# Substitutions in a nanobody against phosphoribosylglycinamide formyltransferase

## The starting design

The starting design is a 120-residue nanobody that rests its CDR2, its CDR3 and part of its framework against phosphoribosylglycinamide formyltransferase, an enzyme of purine synthesis. Every structure and every verdict on binding here is computed rather than measured.

Target sequence: MKKIAVFASGNGSNFQAIVENSHLGYEVDVLICNRPNAYVLERAKNLGINTYVFDHKKYKDRRIYEREIIEFLKDRDIKLIVLAGYMRLFSEVLLEKYDGRIINLHPSLLPDFPGVRAIEDAYNAKAKEMGVTIFYVDSGIDTGDIIVQEGFVYEDESLEDIEVKIHKLEHELYPKTIKAILEDM

Starting nanobody: QVQLVESGGGLVQPGGSLRLSCAASGFTISEATMSWVRQAPGEGFEWVSSIDPDGWKEDGDSAKGRFTTSRDDAKNTLYLQMSNLQPEDTGVYYCATRSEEDDYFSFGSWGQGTQVTVSS

Here is the predicted structure of the unmutated complex.
């Protein structure tokens, strides 16, 4: 069973979906979280997932904590890093160590609606299609290769209904994409 | 509708100083992590600095010791005080948001940018 590490900073609903779908053929070895009080830590506890918790504000340089994370992971045989609401930029230290093995998710059909309110922005713009993008993280900002996009046609649903549809799509697509990537390794 | 408008760029000699401003509307900047990002001609984007809701600041390598990010919550405005500018600092400077809402990471809204030119 190929192992992944999930990085998160906050609520962690995608982390929970990833763990709950591990029967697809991957193992979530550890949750890495930069906020000691984040709700995702309660999810990890309830799901029985190991955690590595740090406070990025206690470090003068992100390279220092990234080296500590790499040291923690070195004997865990992690094949893929999965970002699920992780709010810190990586330095070259972590990016180079896991080059081509870091993925992230955005709740729009990139390049459309790249903002933090992607779902609301698409709704207010009356976008014809809405959806989700999963992509590789590289040294650029928003320049990583797209792995998969899935969407649906907007049919005048309410914002609340759109949010439910997007979150369902995220929770289905992210675990399937993780499995597919790992199978090609 | 989120809007970010950068200003304060210009032409300056090496060693000079500039203060950039970013006026925000459509959201409260003290509730988001705000960043400065720059792009030199023909280059990718480079993160310059950030300030989080608590006021905690983090600087990129190029900014350490020379640039100071600050925020005026009453004016909903982000600032970048730049000193000892060098030709390598030439580029378009953008302010950008990041939010912890909804488990999504991205640089969200961006302004149109303001040009900083340091001529030798």
């Amino acid at each position: 069973m190929k192992k992944i590490a999930v990085f998160a900073s906050g609520n962690g609903s995608n982390f929970q979906a990833i763990v709950e779908n591990s029967h697809l053929g991957y193992e979530v070895d550890v949750l890495i979280c930069n906020r000691p009080n984040a709700y995702v830590l309660e999810r990890a506890k309830n799901l029985g997932i190991n955690t590595y918790v740090f406070d990025h504000k206690k470090y003068k340089d992100r390279r220092i904590y990234e080296r500590e994370i790499i040291e923690f992971l070195k004997d865990r045989d992690i094949k893929l890093i999965v970002l699920a609401g992780y709010m810190r930029l990586f330095s070259e230290v972590l990016l180079e160590k896991y080059d081509g093995r870091i993925i992230n998710l955005h709740p729009s059909l990139l390049p459309d609606f790249p903002g933090v309110r992607a779902i609301e922005d698409a709704y207010n713009a009356k976008a014809k299609e809405m959806g989700v993008t999963i992509f590789y993280v590289d040294s650029g900002i928003d320049t990583g290769d797209i792995i998969v996009q899935e969407g649906f046609v907007y049919e005048d649903e309410s914002l609340e209904d759109i949010e439910v549809k997007i979150h369902k799509l995220e929770h289905e697509l992210y675990p399937k994409t993780i499995k597919a990537i790992l199978e090609d390794m | 509708q989120v809007q970010l408008v950068e200003s304060g760029g210009g032409l300056v000699q090496p060693g000079g100083s500039l203060r950039l401003s970013c006026a925000a509307s459509g959201f409260t900047i003290s509730e988001a992590t705000m960043s400065w990002v720059r792009q030199a001609p023909g280059e990718g984007f480079e993160w310059v600095s950030s300030i989080d809701p608590d006021g905690w600041k983090e600087d990129g390598d190029s900014a350490k010791g020379r640039f100071t990010t600050s925020r005026d919550d009453a004016k909903n405005t982000l600032y970048l005080q730049m000193s000892n500018l060098q030709p390598e600092d030439t580029g378009v400077y953008y302010c950008a948001t990041r939010s912890e809402e909804d488990d999504y990471f991205s640089f969200g809204s961006w302004g149109q940018g303001t040009q900083v030119t340091v001529s030798s």

Residues are numbered sequentially along each chain, not by an antibody scheme.

In CDR2, Asp52 and Asp54 form salt bridges with target Lys57, Glu58 pairs with target Arg88, and Trp56 lies against target His56 and Lys57. In CDR3, Glu100 pairs with target Arg35, Tyr104 meets target Pro107 and Glu170, and Phe105 covers the target loop from Tyr86 to Leu89. The framework adds aromatic contacts through Phe45 and Trp47.

## Asp54Gln

Asp54Gln, in CDR2, is predicted to weaken binding. The aspartate forms a salt bridge with target Lys57, which neutral glutamine cannot do. Losing the charge is a plausible cause, but the mutant has no reliable pose in which to check this.

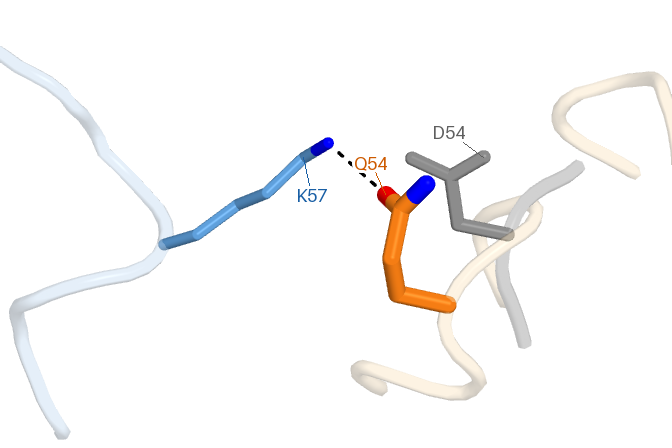
Asp54Gln beside target Lys57, with the old side chain in gray, the new one in orange and the target in blue. Throughout, dashed lines are the polar contacts of just the one model drawn; a bond that most other predictions lack is treated as absent in the text.

## Trp56Glu + Arg98Leu

The calculation disfavors Trp56Glu + Arg98Leu. Glutamate removes the broad CDR2 ring lying on target His56 and Lys57. In CDR3, leucine replaces an arginine that hydrogen-bonds to the backbone of target Met87 but sits near the like charge of target Arg88. The mutant cannot be placed with confidence, and either substitution could be responsible.

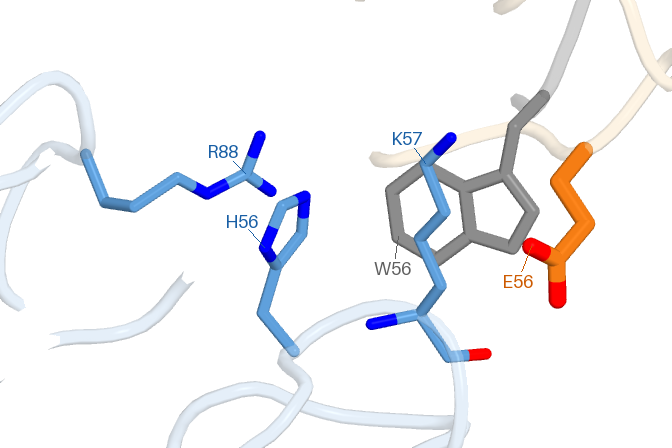
Trp56Glu with target His56, Lys57 and Arg88.

## Asp54Gly + Phe107Ser

Asp54Gly + Phe107Ser comes out behind the starting design in the prediction. Glycine gives up the charge that pairs with target Lys57, while a small polar serine replaces the CDR3 ring touching target Leu89 and Ile141. Both losses could matter, though the modelled complex is too uncertain to show new contacts.

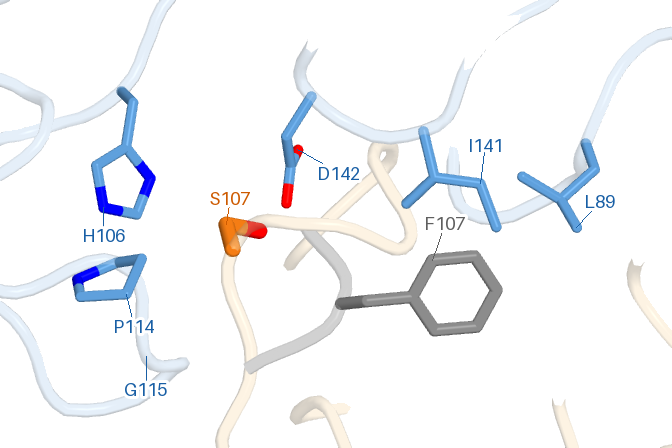
Phe107Ser laid onto the earlier design's pose, near target Leu89, Pro114 and Ile141.

## Trp56Tyr + Arg98Asn

Trp56Tyr + Arg98Asn is expected to hurt. Tyrosine offers target His56 and Lys57 a smaller ring, and asparagine may be too short to reach the backbone of target Met87. Without a dependable pose, these remain chemical guesses.

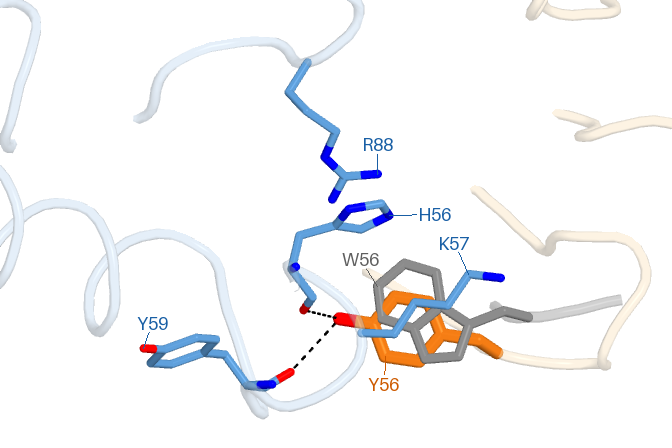
Trp56Tyr among target His56, Lys57, Tyr59 and Arg88.

## Glu58Ser + Tyr104Arg

Glu58Ser + Tyr104Arg leaves predicted binding about the same. In CDR2, the salt bridge to target Arg88 gives way to a serine hydrogen bond with the backbone of target Ser139. In CDR3, arginine loses tyrosine's packing on target Pro107 and hydrogen bond to Glu170, and only grazes target Met87, Glu163 and His167.

The nanobody also shifts: Asp52 loses its salt bridge, while framework Phe45 finds target Phe113 and Trp47 finds target Gly140 and Thr143. These gains may offset the losses. The starting design remains the best design so far.

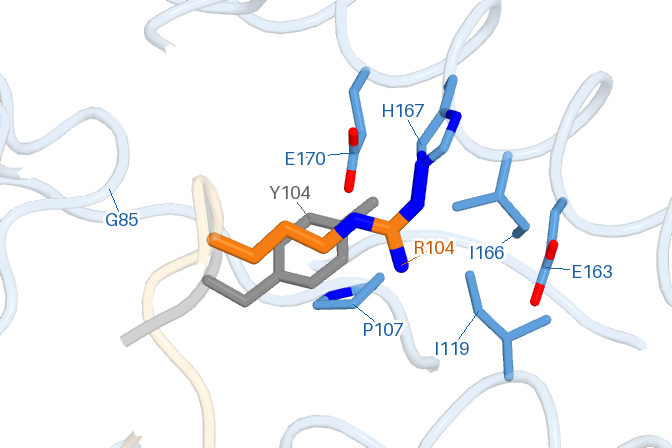
Tyr104Arg with target Pro107, Glu163, His167 and Glu170.

## Trp56Asp + Phe105Tyr

With Trp56Asp + Phe105Tyr, binding is predicted to weaken. Aspartate takes away the ring resting on target His56 and Lys57, and tyrosine adds a hydroxyl to the CDR3 ring against target Tyr86 to Leu89. Burying a hydroxyl can be costly, but no trustworthy pose emerges to show whether that happens here.

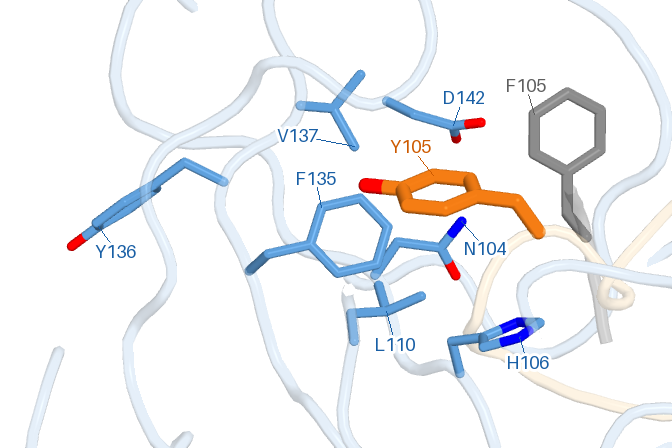
Phe105Tyr laid onto the earlier design's pose, with target Asn104, His106 and Asp142 among the residues drawn.

## Arg98Tyr + Ser99Glu

Arg98Tyr + Ser99Glu, both in CDR3, comes out far ahead in the prediction. Tyr98 keeps the hydrogen bond to the backbone of target Met87, adds packing against that residue, and removes a positive charge from beside target Arg88. Glu99 maintains serine's contact with target Val116 and gains a salt bridge to target Arg117. The pose shifts, bringing binder Phe105 against target Ser9 and Gly85.

Both substitutions appear to suit this arginine-rich surface, although their contributions cannot be separated. The mutant becomes the best design so far.

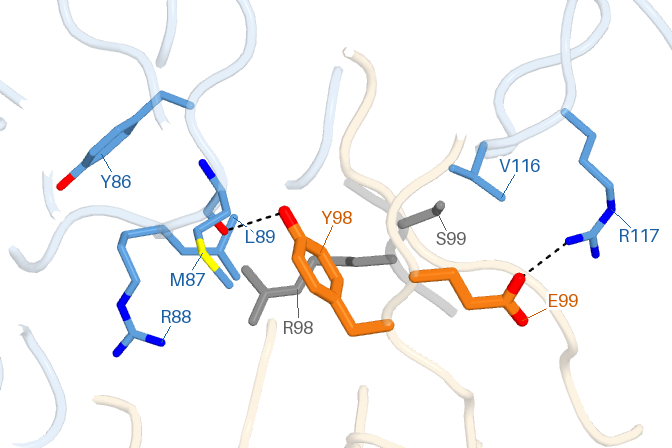
Arg98Tyr + Ser99Glu with target Met87, Arg88, Val116 and Arg117.

## Phe105Gly

Phe105Gly is strongly disfavored by the calculation. The phenylalanine ring nestles against target Ser9, Gly85, Tyr86 and Met87, whereas glycine scarcely reaches Met87. Binder Phe107 also loses its backbone hydrogen bond with target Val116. As the only substitution, this shows that the prediction depends heavily on Phe105, probably because it both fills space and steadies CDR3.

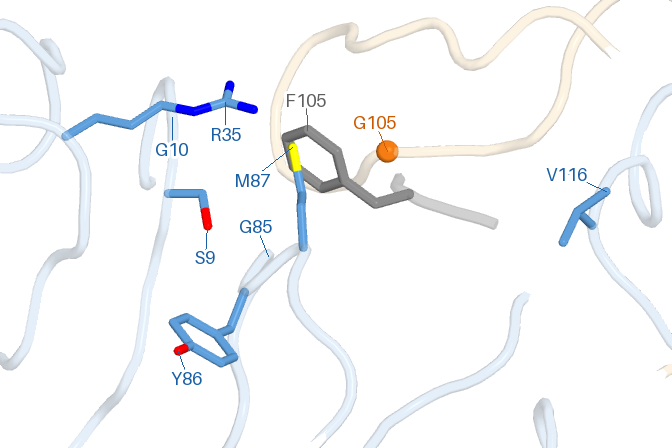
Phe105Gly with target Ser9, Gly85, Tyr86 and Met87.

## Lys57Arg

Lys57Arg, in the nanobody's CDR2, is expected to help. The lysine only brushes target Lys60, and the arginine makes no persistent target contact, so the contacts do not explain the gain. Arg57 joins Tyr98 and Glu99 in the best design so far.

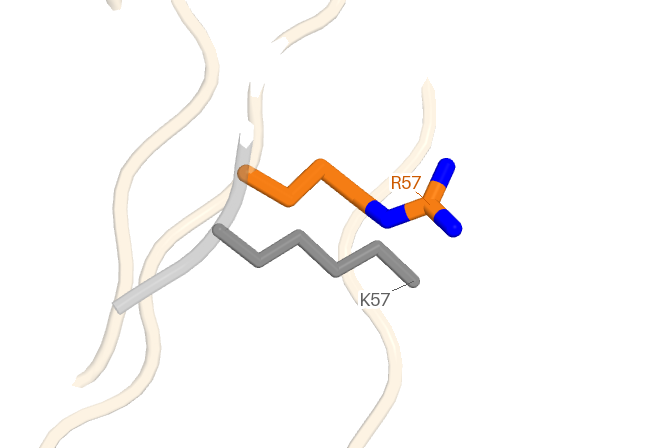
Lys57Arg on the nanobody, with no target residue close enough to be drawn.

## Trp56Tyr + Phe105Gly

Trp56Tyr + Phe105Gly is predicted to weaken binding greatly. It shrinks the ring on target His56 and Lys57 and deletes the one beside target Gly85 and Met87, and no convincing pose results. Phe105Gly was already very costly alone, so it could account for much of the drop.

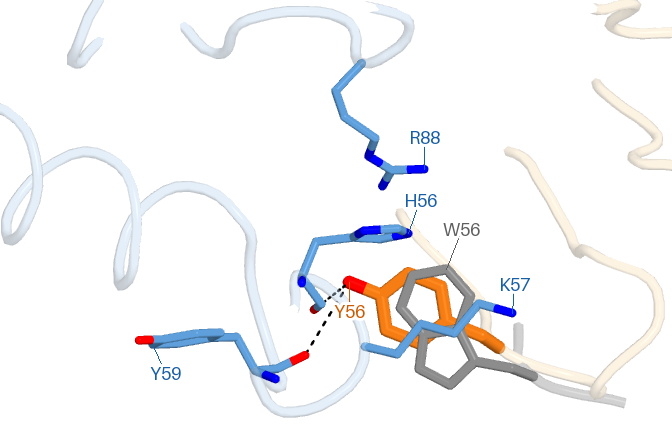
Trp56Tyr beside target His56, Lys57, Tyr59 and Arg88.

## Glu101Tyr + Ser106Gly

The calculation favors Glu101Tyr + Ser106Gly, both in CDR3. Tyr101 lies against target Val116 and Arg117 as the glutamate did, but without placing a negative charge near target Glu120. Gly106 gives up most of serine's contact with target Val116. Nearby, binder Asp103 trades backbone hydrogen bonds at target Asn11 and Gly12 for bonds to the Asn11 and Ser13 side chains, and meets target His167.

Relief of repulsion and a resettled loop are both reasonable explanations. The two substitutions are carried forward in the best design so far.

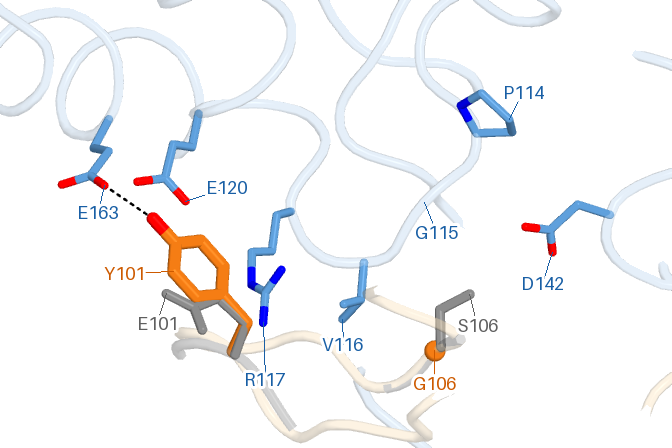
Glu101Tyr + Ser106Gly with target Val116, Arg117 and Glu120.

## Trp56Tyr + Glu99Ser

Trp56Tyr + Glu99Ser falls behind in the prediction. Tyr56 still rests on target His56 and Lys57, and adds hydrogen bonds to the target backbone at His56 and Tyr59. Ser99, however, loses the salt bridge to target Arg117 and most of the contact with Val116, while binder Asp103 lets go of target Asn11 and His167. The missing salt bridge is a likely contributor, though a cost from the smaller ring cannot be excluded.

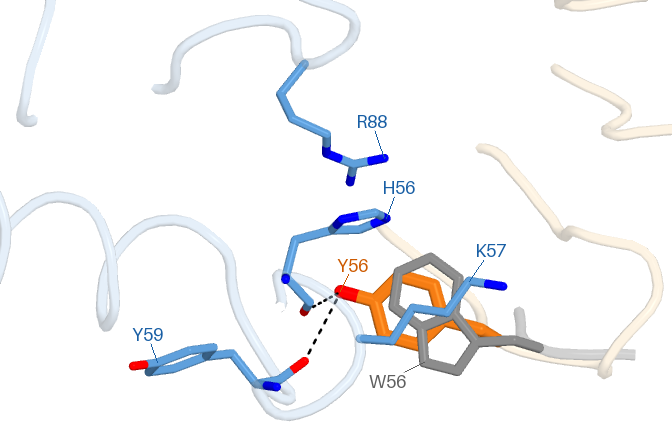
Trp56Tyr with target His56, Lys57, Tyr59 and Arg88.

## Tyr101Thr + Phe105Ile

Tyr101Thr + Phe105Ile is expected to hurt badly. Threonine retains only a faint touch on target Val116, where tyrosine covered both Val116 and Arg117. Isoleucine holds on to target Met87 but misses Ser9, Gly10 and Gly85, and binder Asp102 loses its hydrogen bond to target His167. The smaller, branched side chains seem unable to span the surfaces the rings did.

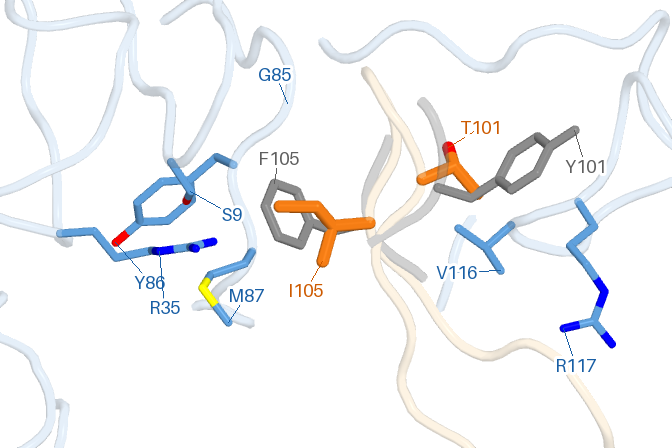
Tyr101Thr + Phe105Ile with target Ser9, Gly85, Met87, Val116 and Arg117.

## Phe105Val + Ser109Phe

Phe105Val + Ser109Phe is disfavored by the calculation. Valine touches target Gly85 and Met87 but falls short of Ser9 and Gly10. At the end of CDR3, phenylalanine exchanges serine's hydrogen bond to target Arg117 for packing against it. That packing may soften the loss at position 105, but no mutant tests it alone.

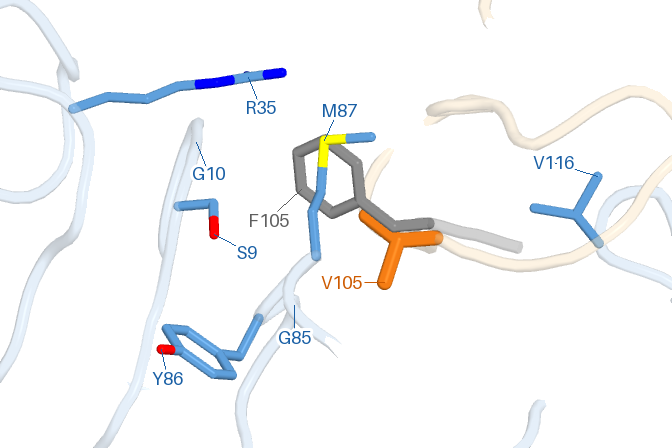
Phe105Val with target Ser9, Gly10, Gly85 and Met87.

## Phe105Leu + Ser109Arg

Phe105Leu + Ser109Arg comes out far behind in the prediction. Leucine contacts target Gly85, Tyr86 and Met87, again leaving Ser9 and Gly10 uncovered. Arg109 replaces the hydrogen bond to target Arg117 with a contact between two positive side chains, and binder Asp103 loses touch with target His167. Repulsion probably compounds the poorer fit.

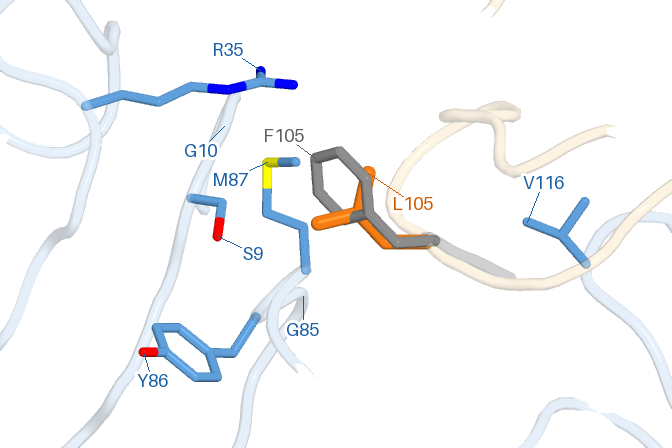
Phe105Leu with target Ser9, Gly10, Gly85, Tyr86 and Met87.

## Lys57Arg + Arg98Tyr + Ser99Glu + Glu101Tyr + Ser106Gly

The best design overall carries these five substitutions. It is predicted to bind far better than the starting design, and its interface is modelled with confidence.

Final nanobody: QVQLVESGGGLVQPGGSLRLSCAASGFTISEATMSWVRQAPGEGFEWVSSIDPDGWREDGDSAKGRFTTSRDDAKNTLYLQMSNLQPEDTGVYYCATYEEYDDYFGFGSWGQGTQVTVSS

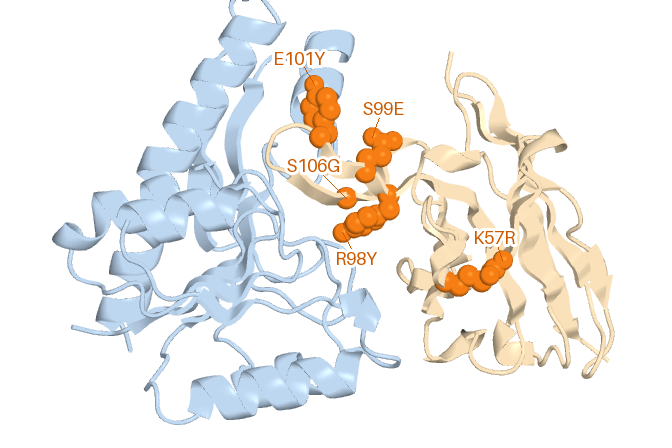
The whole final complex, with the target in pale blue, the nanobody in pale orange and the side chains that differ from the start as orange spheres.

## What this target wants from a binder

The predictions favor acidic side chains opposite the target's basic ones: binder Asp52 and Asp54 at target Lys57, Glu99 at target Arg117, and Glu100 at target Arg35. Of these, only Asp54 is tested alone. Glu58 and Tyr104 also make close contacts, yet can be replaced together at little predicted cost in a shifted pose.

They also favor aromatic rings across the target's loops. The clearest case is binder Phe105, between target Ser9 and Met87, where every mutant carrying a replacement falls behind. Tyr98 on target Met87, Tyr101 on target Val116 and Arg117, and Trp56 on the helical target residues His56 and Lys57 are supported only by paired substitutions, as is the small Gly106. Binder Arg57 is favored for no visible reason.

The calculations argue against shrinking these rings or removing the charges at positions 54 and 99. They also suggest keeping positive side chains away from target Arg88 and Arg117, and negative ones away from target Glu120.